The target was a DUF4926 domain-containing protein, possibly just one domain of it, and the binder was a 126-residue nanobody (VHH).

Target sequence: MNLLQAYEVVDSIYLLILDSAGKKALVVDTTDNGSVALLFETYEEETKVLNIAYNDRWNAIEVTVGVE

Starting nanobody: QVQLQESGGGLVQAGGSLRLSCAASERISSLDQVGWFRQGPGKEREFAAAIDISDGRTYYADSVKGRFTISRDNDKNTVYLQMNSLKPDDTAVYYCAATADGDLYGPYVGRLYDYWGQGTQVTVSS

Predicted starting complex, target first:
Amino acid sequence: MNLLQAYEVVDSIYLLILDSAGKKALVVDTTDNGSVALLFETYEEETKVLNIAYNDRWNAIEVTVGVE
Amino acid sequence: QVQLQESGGGLVQAGGSLRLSCAASERISSLDQVGWFRQGPGKEREFAAAIDISDGRTYYADSVKGRFTISRDNDKNTVYLQMNSLKPDDTAVYYCAATADGDLYGPYVGRLYDYWGQGTQVTVSS
Repeated sequence: MNLLQAYEVVDSIYLLILDSAGKKALVVDTTDNGSVALLFETYEEETKVLNIAYNDRWNAIEVTVGVE
Repeated sequence: QVQLQESGGGLVQAGGSLRLSCAASERISSLDQVGWFRQGPGKEREFAAAIDISDGRTYYADSVKGRFTISRDNDKNTVYLQMNSLKPDDTAVYYCAATADGDLYGPYVGRLYDYWGQGTQVTVSS
């Protein structure tokens, strides 16, 4: 599964992107075009998804992405 | 606890300019991001601009891009919003906001911002 595929099925307002290299988590507002644009400026659409979980604090889907 | 105070708001004719200032009670070098949000009459609060304090990267809403410029002066503990080519639709209360949370990144996400100023009114007449 890649990042674009995961994004297309997310139904939460917020999306958290965790980088497997331990960088800061990116918080995305899926209703804000600029926030979504930043997501795909930061990670390529084909980026590998390693895990999908639920974040209770943000009421949001949490996607862990792989690094090269 | 960081306290933020906006200034520089007021009444201006369409096509005019204003510069907003956001003064912080602590050094802004300890902050991750400082941003400006605005709420127009009968509208929800919306993102306008933000700056990453560490590297100076800037972010703008499409509605203000090319007209607004955010900047910082670390020595004065102040972030500025230069607003040019103002339109009546820019009429709003402008809020300065900041986050110091080092684990999260999201310049467009208002919920991420922990500290908020009281707001300053900008009114653009036709």

The site on the target combined strand residues (Y14 and L26 to D29), loop residues (K24, A25, D32) and helical residues (G34, S35, L38, E41, T42, R57, W58). The nanobody met it mainly through CDR3, whose backbone paired with target A25 and V27. Numbering runs sequentially along each chain and follows no antibody scheme.

Every structure and binding effect described here was computed, and none was measured. Each design was built on, and compared with, the best one so far, called the working design.

## Design 1: L112M

L112M in CDR3 gave a large predicted loss. The leucine had rested against target V27 and W58, and methionine reached the same residues, so the contacts did not explain the drop. Possibly a branched, less flexible side chain filled the space better.

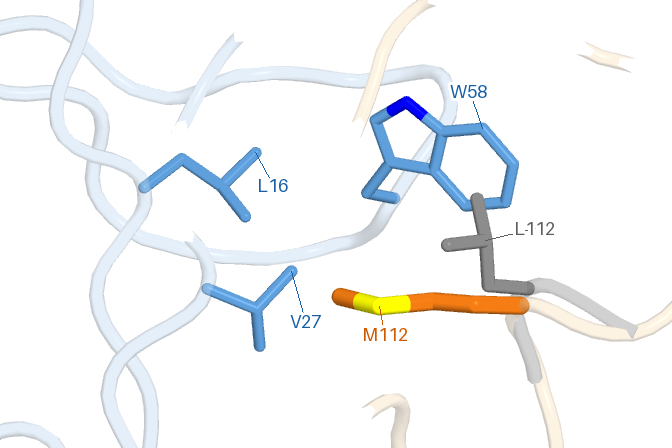
L112M near target L16, V27 and W58, with the old binder laid onto the new pose; in close-ups the old side chain is gray, the new one orange and target residues blue. Dashes in these pictures mark polar contacts in a single prediction; the text counts only contacts that most of the models share.

## Design 2: Y105V

With Y105V, predicted binding was greatly reduced. This CDR3 tyrosine had lain against target K24 and L26 while its backbone hydrogen-bonded to A25 and V27. With valine, the model could not place the nanobody reliably. Valine suits strand-like backbones, which suggests that the missing ingredient was the broad surface of the ring.

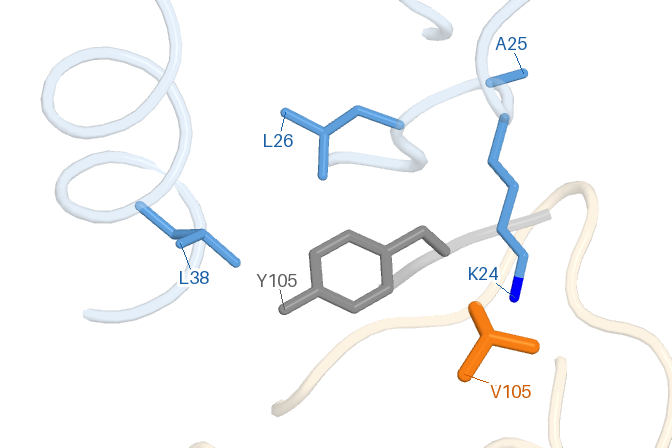
Y105V laid onto the earlier design's pose, with target K24, A25, L26 and L38.

## Design 3: V109I

V109I in CDR3 left predicted binding essentially unchanged. Valine had touched target Y14, V27 and V28. Isoleucine kept Y14 and V27 and exchanged V28 for D29 and W58. The site apparently had room for a slightly longer branched hydrophobe without rewarding it, and valine stayed.

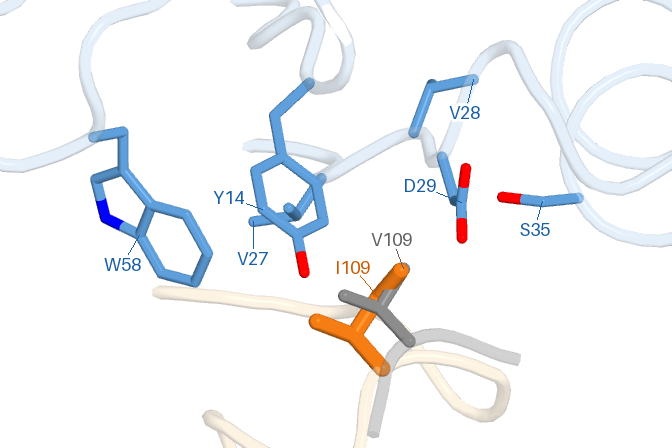
V109I among target Y14, V27, V28, D29, S35 and W58.

## Design 4: Y108H

Y108H made the nanobody much less likely to bind, by the model. The CDR3 tyrosine had covered target G34, S35 and L38, and no dependable complex emerged with histidine. A helical glycine leaves a shallow surface on which a ring can lie, and the smaller, more polar imidazole may have covered it poorly.

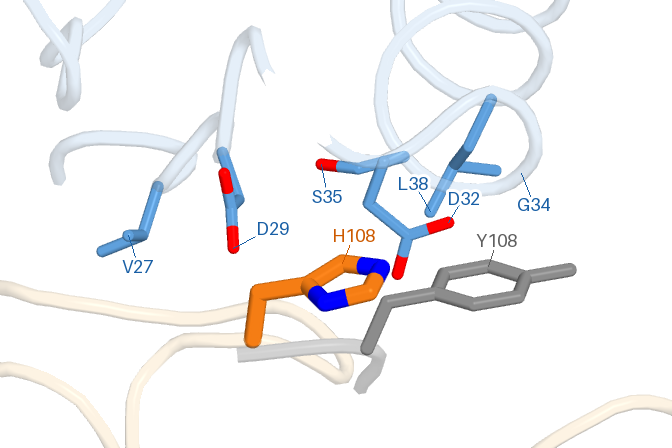
Y108H with target V27, D29, D32, G34, S35 and L38.

## Design 5: G106S

The CDR3 mutant G106S was predicted to bind worse. Glycine had only grazed target V27, whereas serine pressed against it and hydrogen-bonded to its backbone. The added contact did not pay off, perhaps because the loop needed glycine's conformational freedom just before P107.

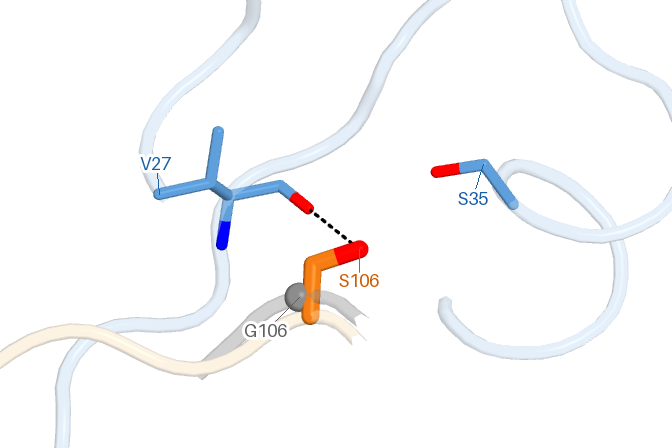
G106S beside target V27 and S35.

## Design 6: V109R

V109R brought a large predicted loss. Valine's contacts with target Y14, V27 and V28 gave way to an uncertain binding arrangement. Although target D29 was nearby, a long, charged side chain probably fitted badly into this mostly nonpolar spot.

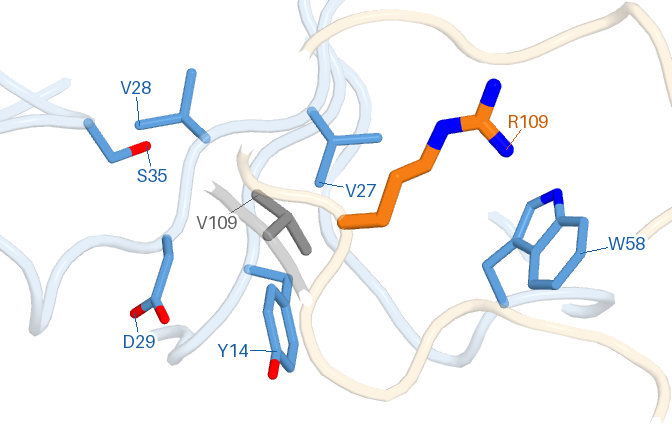
V109R with target Y14, V27, V28, D29, S35 and W58.

## Design 7: V109A

Predicted binding also fell sharply with V109A, and the model settled on no trustworthy pose. Alanine is nonpolar but was probably too short to span target Y14, V27 and V28. Together, the substitutions at 109 pointed to a need for a hydrophobe of about valine or isoleucine size.

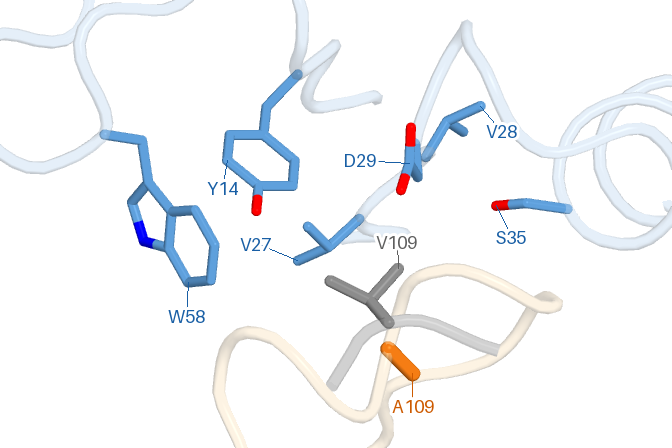
V109A laid onto the earlier design's pose, with target Y14, V27, V28, D29, S35 and W58.

## Design 8: D32L

D32L in the nanobody's CDR1 made no real difference to predicted binding. Aspartate had formed a salt bridge with target K24, which leucine merely brushed. Elsewhere, binder R111 came close to the like-charged target R57. The salt bridge seemed dispensable here, as exposed ion pairs often are, but the working design kept its aspartate.

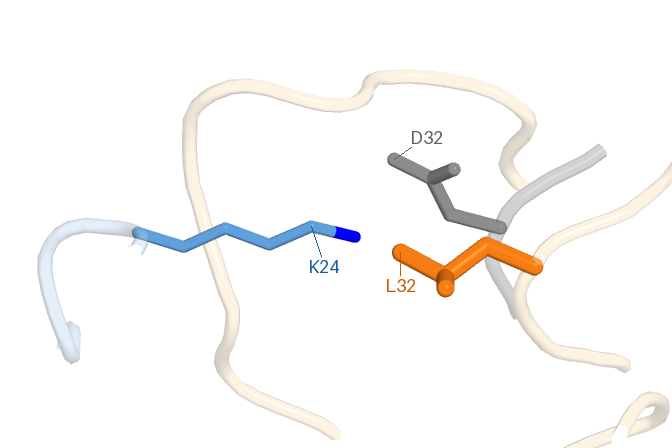
D32L next to target K24.

## Design 9: R111I

With R111I, the nanobody was predicted to bind far worse. This CDR3 arginine had lain against target Y14 and W58 and hydrogen-bonded to the backbone of R57 and W58. The isoleucine variant could not be docked with confidence. Isoleucine lacks both arginine's reach and its hydrogen-bond donors, and either could have mattered.

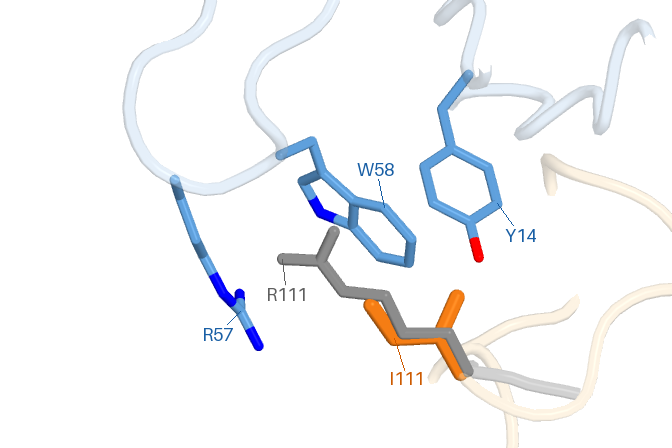
R111I laid onto the earlier design's pose, with target Y14, R57 and W58.

## Design 10: G102R

Predicted binding stayed about level with G102R in CDR3. Glycine had made only slight contact with target K24. The arginine variant formed a backbone hydrogen bond to K24, but put positive charge near target R57, and binder Y105 lost touch with target L26. These effects may have cancelled, and the mutation was not kept.

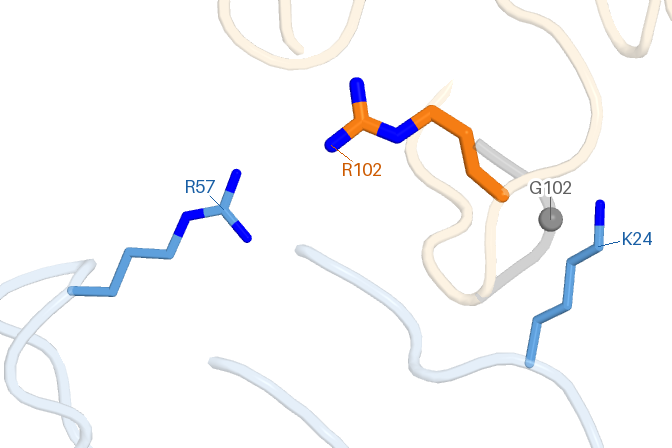
G102R with target K24 and R57.

## Design 11: L104D

L104D caused a large predicted loss. The CDR3 leucine had nestled against target V27 and W58, while the aspartate variant had no convincing placement. Burying a carboxylate against nonpolar side chains strips away its water with little in return, a likely reason for the result.

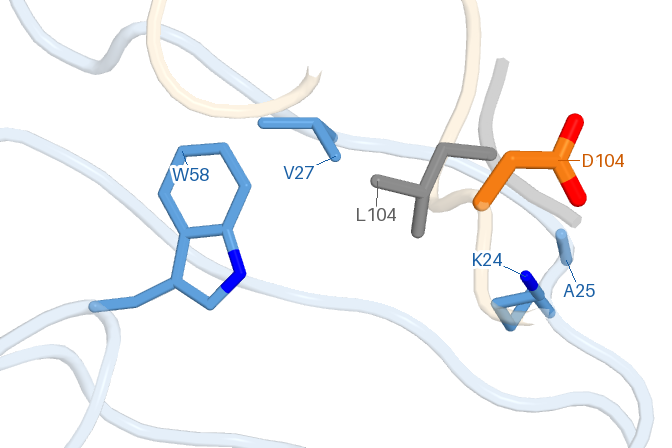
L104D with target K24, A25, V27 and W58.

## Design 12: Y59D

By the model, Y59D in CDR2 was far less likely to bind. Tyrosine had leaned on target L38, and with aspartate the modelled complex became unreliable. A short, charged side chain is a poor partner for leucine, so this contact outside CDR3 may have mattered considerably.

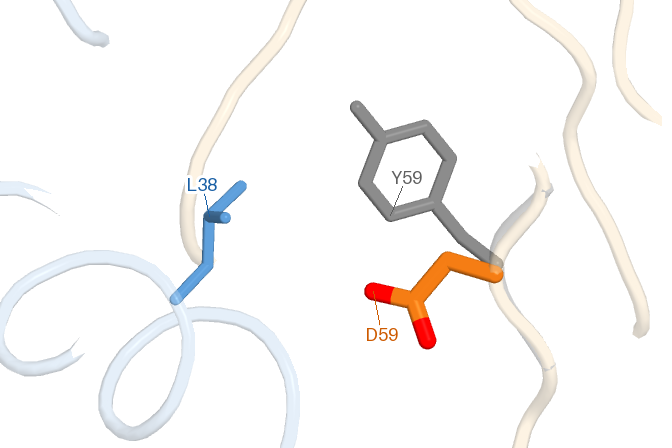
Y59D laid onto the earlier design's pose, with target L38.

## Design 13: Y108S

Y108S greatly reduced predicted binding. Serine retained a hydroxyl but removed the ring that had covered target G34, S35 and L38, and the pose was left in doubt. As with histidine, the result suggested that this helical patch needed a large, mostly nonpolar face.

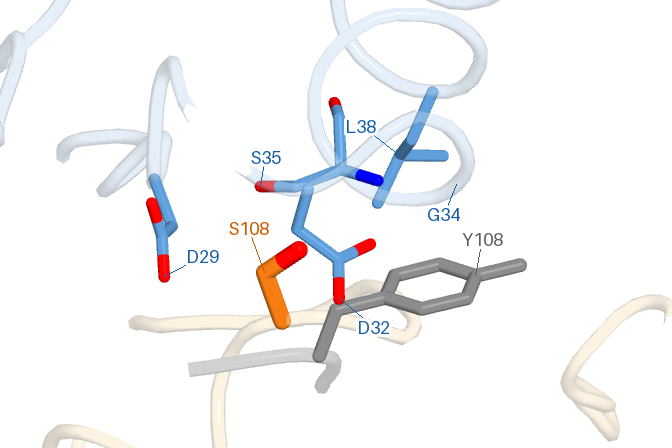
Y108S laid onto the earlier design's pose, with target D29, D32, G34, S35 and L38.

## Design 14: Y105W

Y105W produced a predicted gain. Tryptophan preserved tyrosine's contacts with target K24 and L26 and the backbone pairing with A25 and V27. It also reached L38 and hydrogen-bonded to the K24 backbone, presumably through its indole NH. Set beside the valine result, this suggested that the position rewarded a large aromatic surface. Y105W entered the working design.

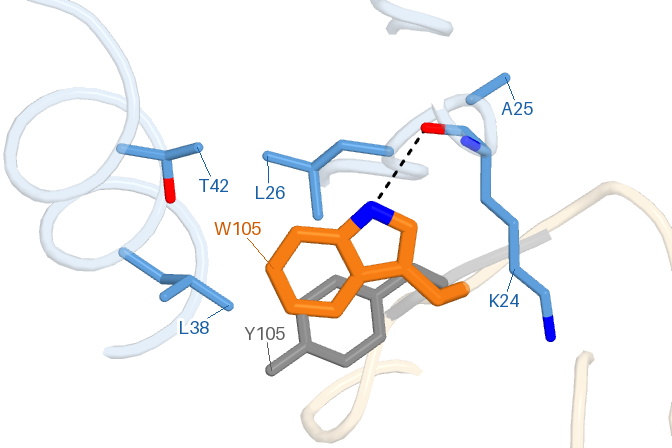
Y105W with target K24, A25, L26, L38 and T42.

## Design 15: G102P

Adding G102P improved predicted binding. Like glycine, proline hardly touched target K24, but the neighbouring binder D101 gained a backbone hydrogen bond to that lysine. Proline restricts the backbone and may have held the loop in a favorable shape, which arginine would not have enforced. The working design now carried Y105W+G102P.

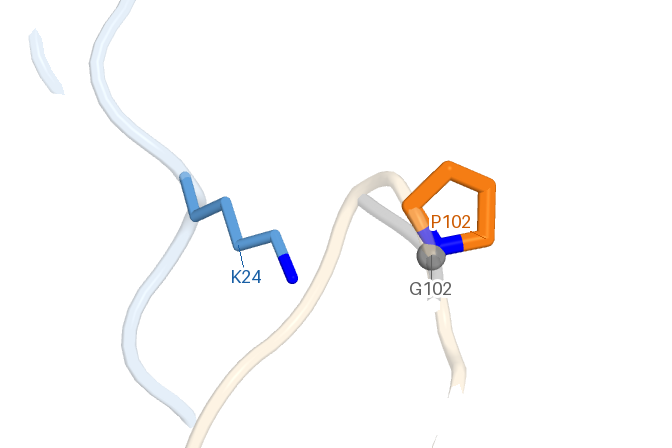
G102P beside target K24.

## Design 16: D32Y

D32Y was predicted to bind worse. The salt bridge to target K24 disappeared, and tyrosine found no lasting contact of its own. The hydrogen bonds from binder D101 and W105 to K24 went too. Since leucine had been tolerated in the earlier background, the cost may have come from the bulky ring disturbing this newer network, more than from the lost charge.

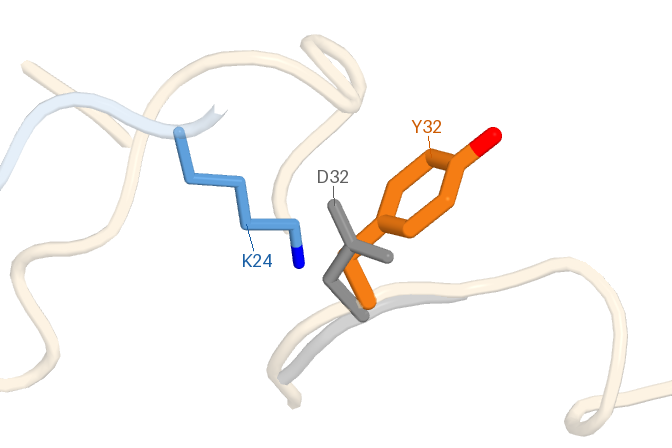
D32Y near target K24.

## Design 17: L104I

A large predicted loss followed L104I. Leucine had touched both target V27 and W58, but isoleucine kept only W58. Binder D101 and W105 lost their hydrogen bonds to K24, and V109 lost contact with W58, although R111 gained a hydrogen bond to the W58 backbone. Moving the branch closer to the backbone seemed to shift the loop, so position 104 appeared to need leucine's shape as well as its hydrophobicity.

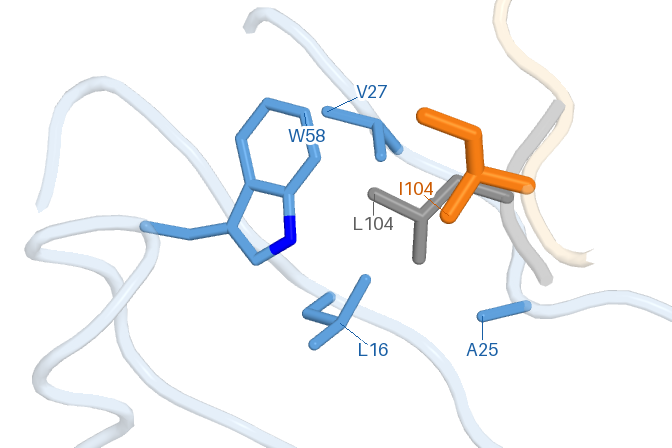
L104I with target L16, A25, V27 and W58.

## Design 18: D101W

D101W in CDR3 lowered predicted binding steeply. Aspartate had made a backbone hydrogen bond to target K24, and the tryptophan variant yielded no credible pose. A backbone bond need not depend on the side chain, so the bulky indole may have distorted the loop, or the negative charge near K24 may have been missed.

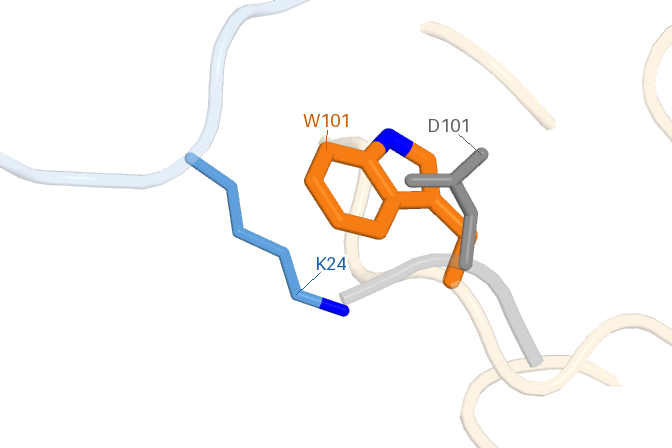
D101W laid onto the earlier design's pose, with target K24.

## Design 19: D52L

With D52L in CDR2, the nanobody was predicted to bind better. Neither aspartate nor leucine made a persistent target contact, and the only other change was that binder L112 lost contact with target V27. The contacts did not explain the gain, though an indirect effect on the nanobody's loops was possible. D52L was kept.

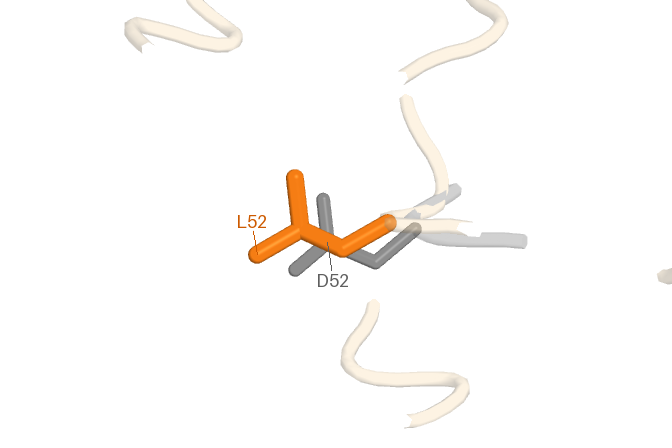
D52L, with no target residue close enough to be drawn.

## The final design

The best design overall was D52L+G102P+Y105W. It was predicted to bind far better than the starting nanobody, and its interface was modelled with confidence.

Final sequence: QVQLQESGGGLVQAGGSLRLSCAASERISSLDQVGWFRQGPGKEREFAAAILISDGRTYYADSVKGRFTISRDNDKNTVYLQMNSLKPDDTAVYYCAATADPDLWGPYVGRLYDYWGQGTQVTVSS

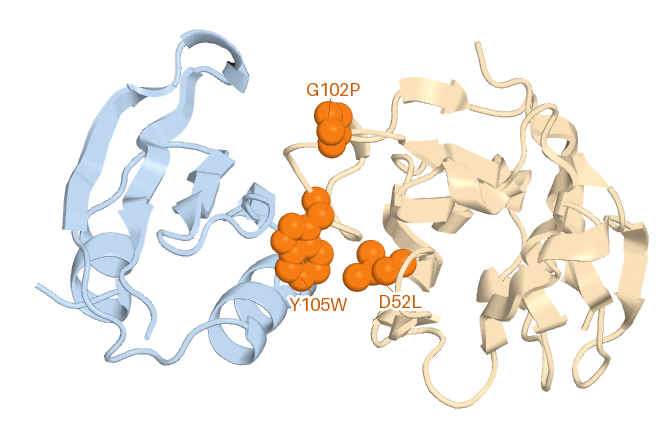
The whole final complex, with the target in pale blue, the binder in pale orange and side chains that differ from the start as orange spheres.

## What this target wants from a binder

The predictions favored a CDR3 whose backbone paired with target A25 and V27 through binder residues 103 and 105, with closely fitted side chains around it. At 105 they favored a large aromatic, best of all tryptophan, spanning target K24, L26 and L38. Tyrosines at 108 and 59 suited the helical patch around target L38. The nonpolar surface formed by target Y14, V27 and W58 called for leucine at 104 and 112, valine or isoleucine at 109, and arginine at 111, which also bonded to the R57 backbone.

Around that core, the predictions favored aspartate at 101, proline at 102, glycine at 106 and leucine at 52, probably in part for their effects on loop shape. Binder position 32 accepted aspartate or leucine, while tyrosine was disfavored.

The changes to avoid, by the model, were smaller residues in place of the aromatics, charge at 59, 104 or 109, alanine at 109, isoleucine at 111 and tryptophan at 101. Even the conservative swaps L104I and L112M carried large predicted losses, and an extra hydrogen bond did not guarantee a predicted gain.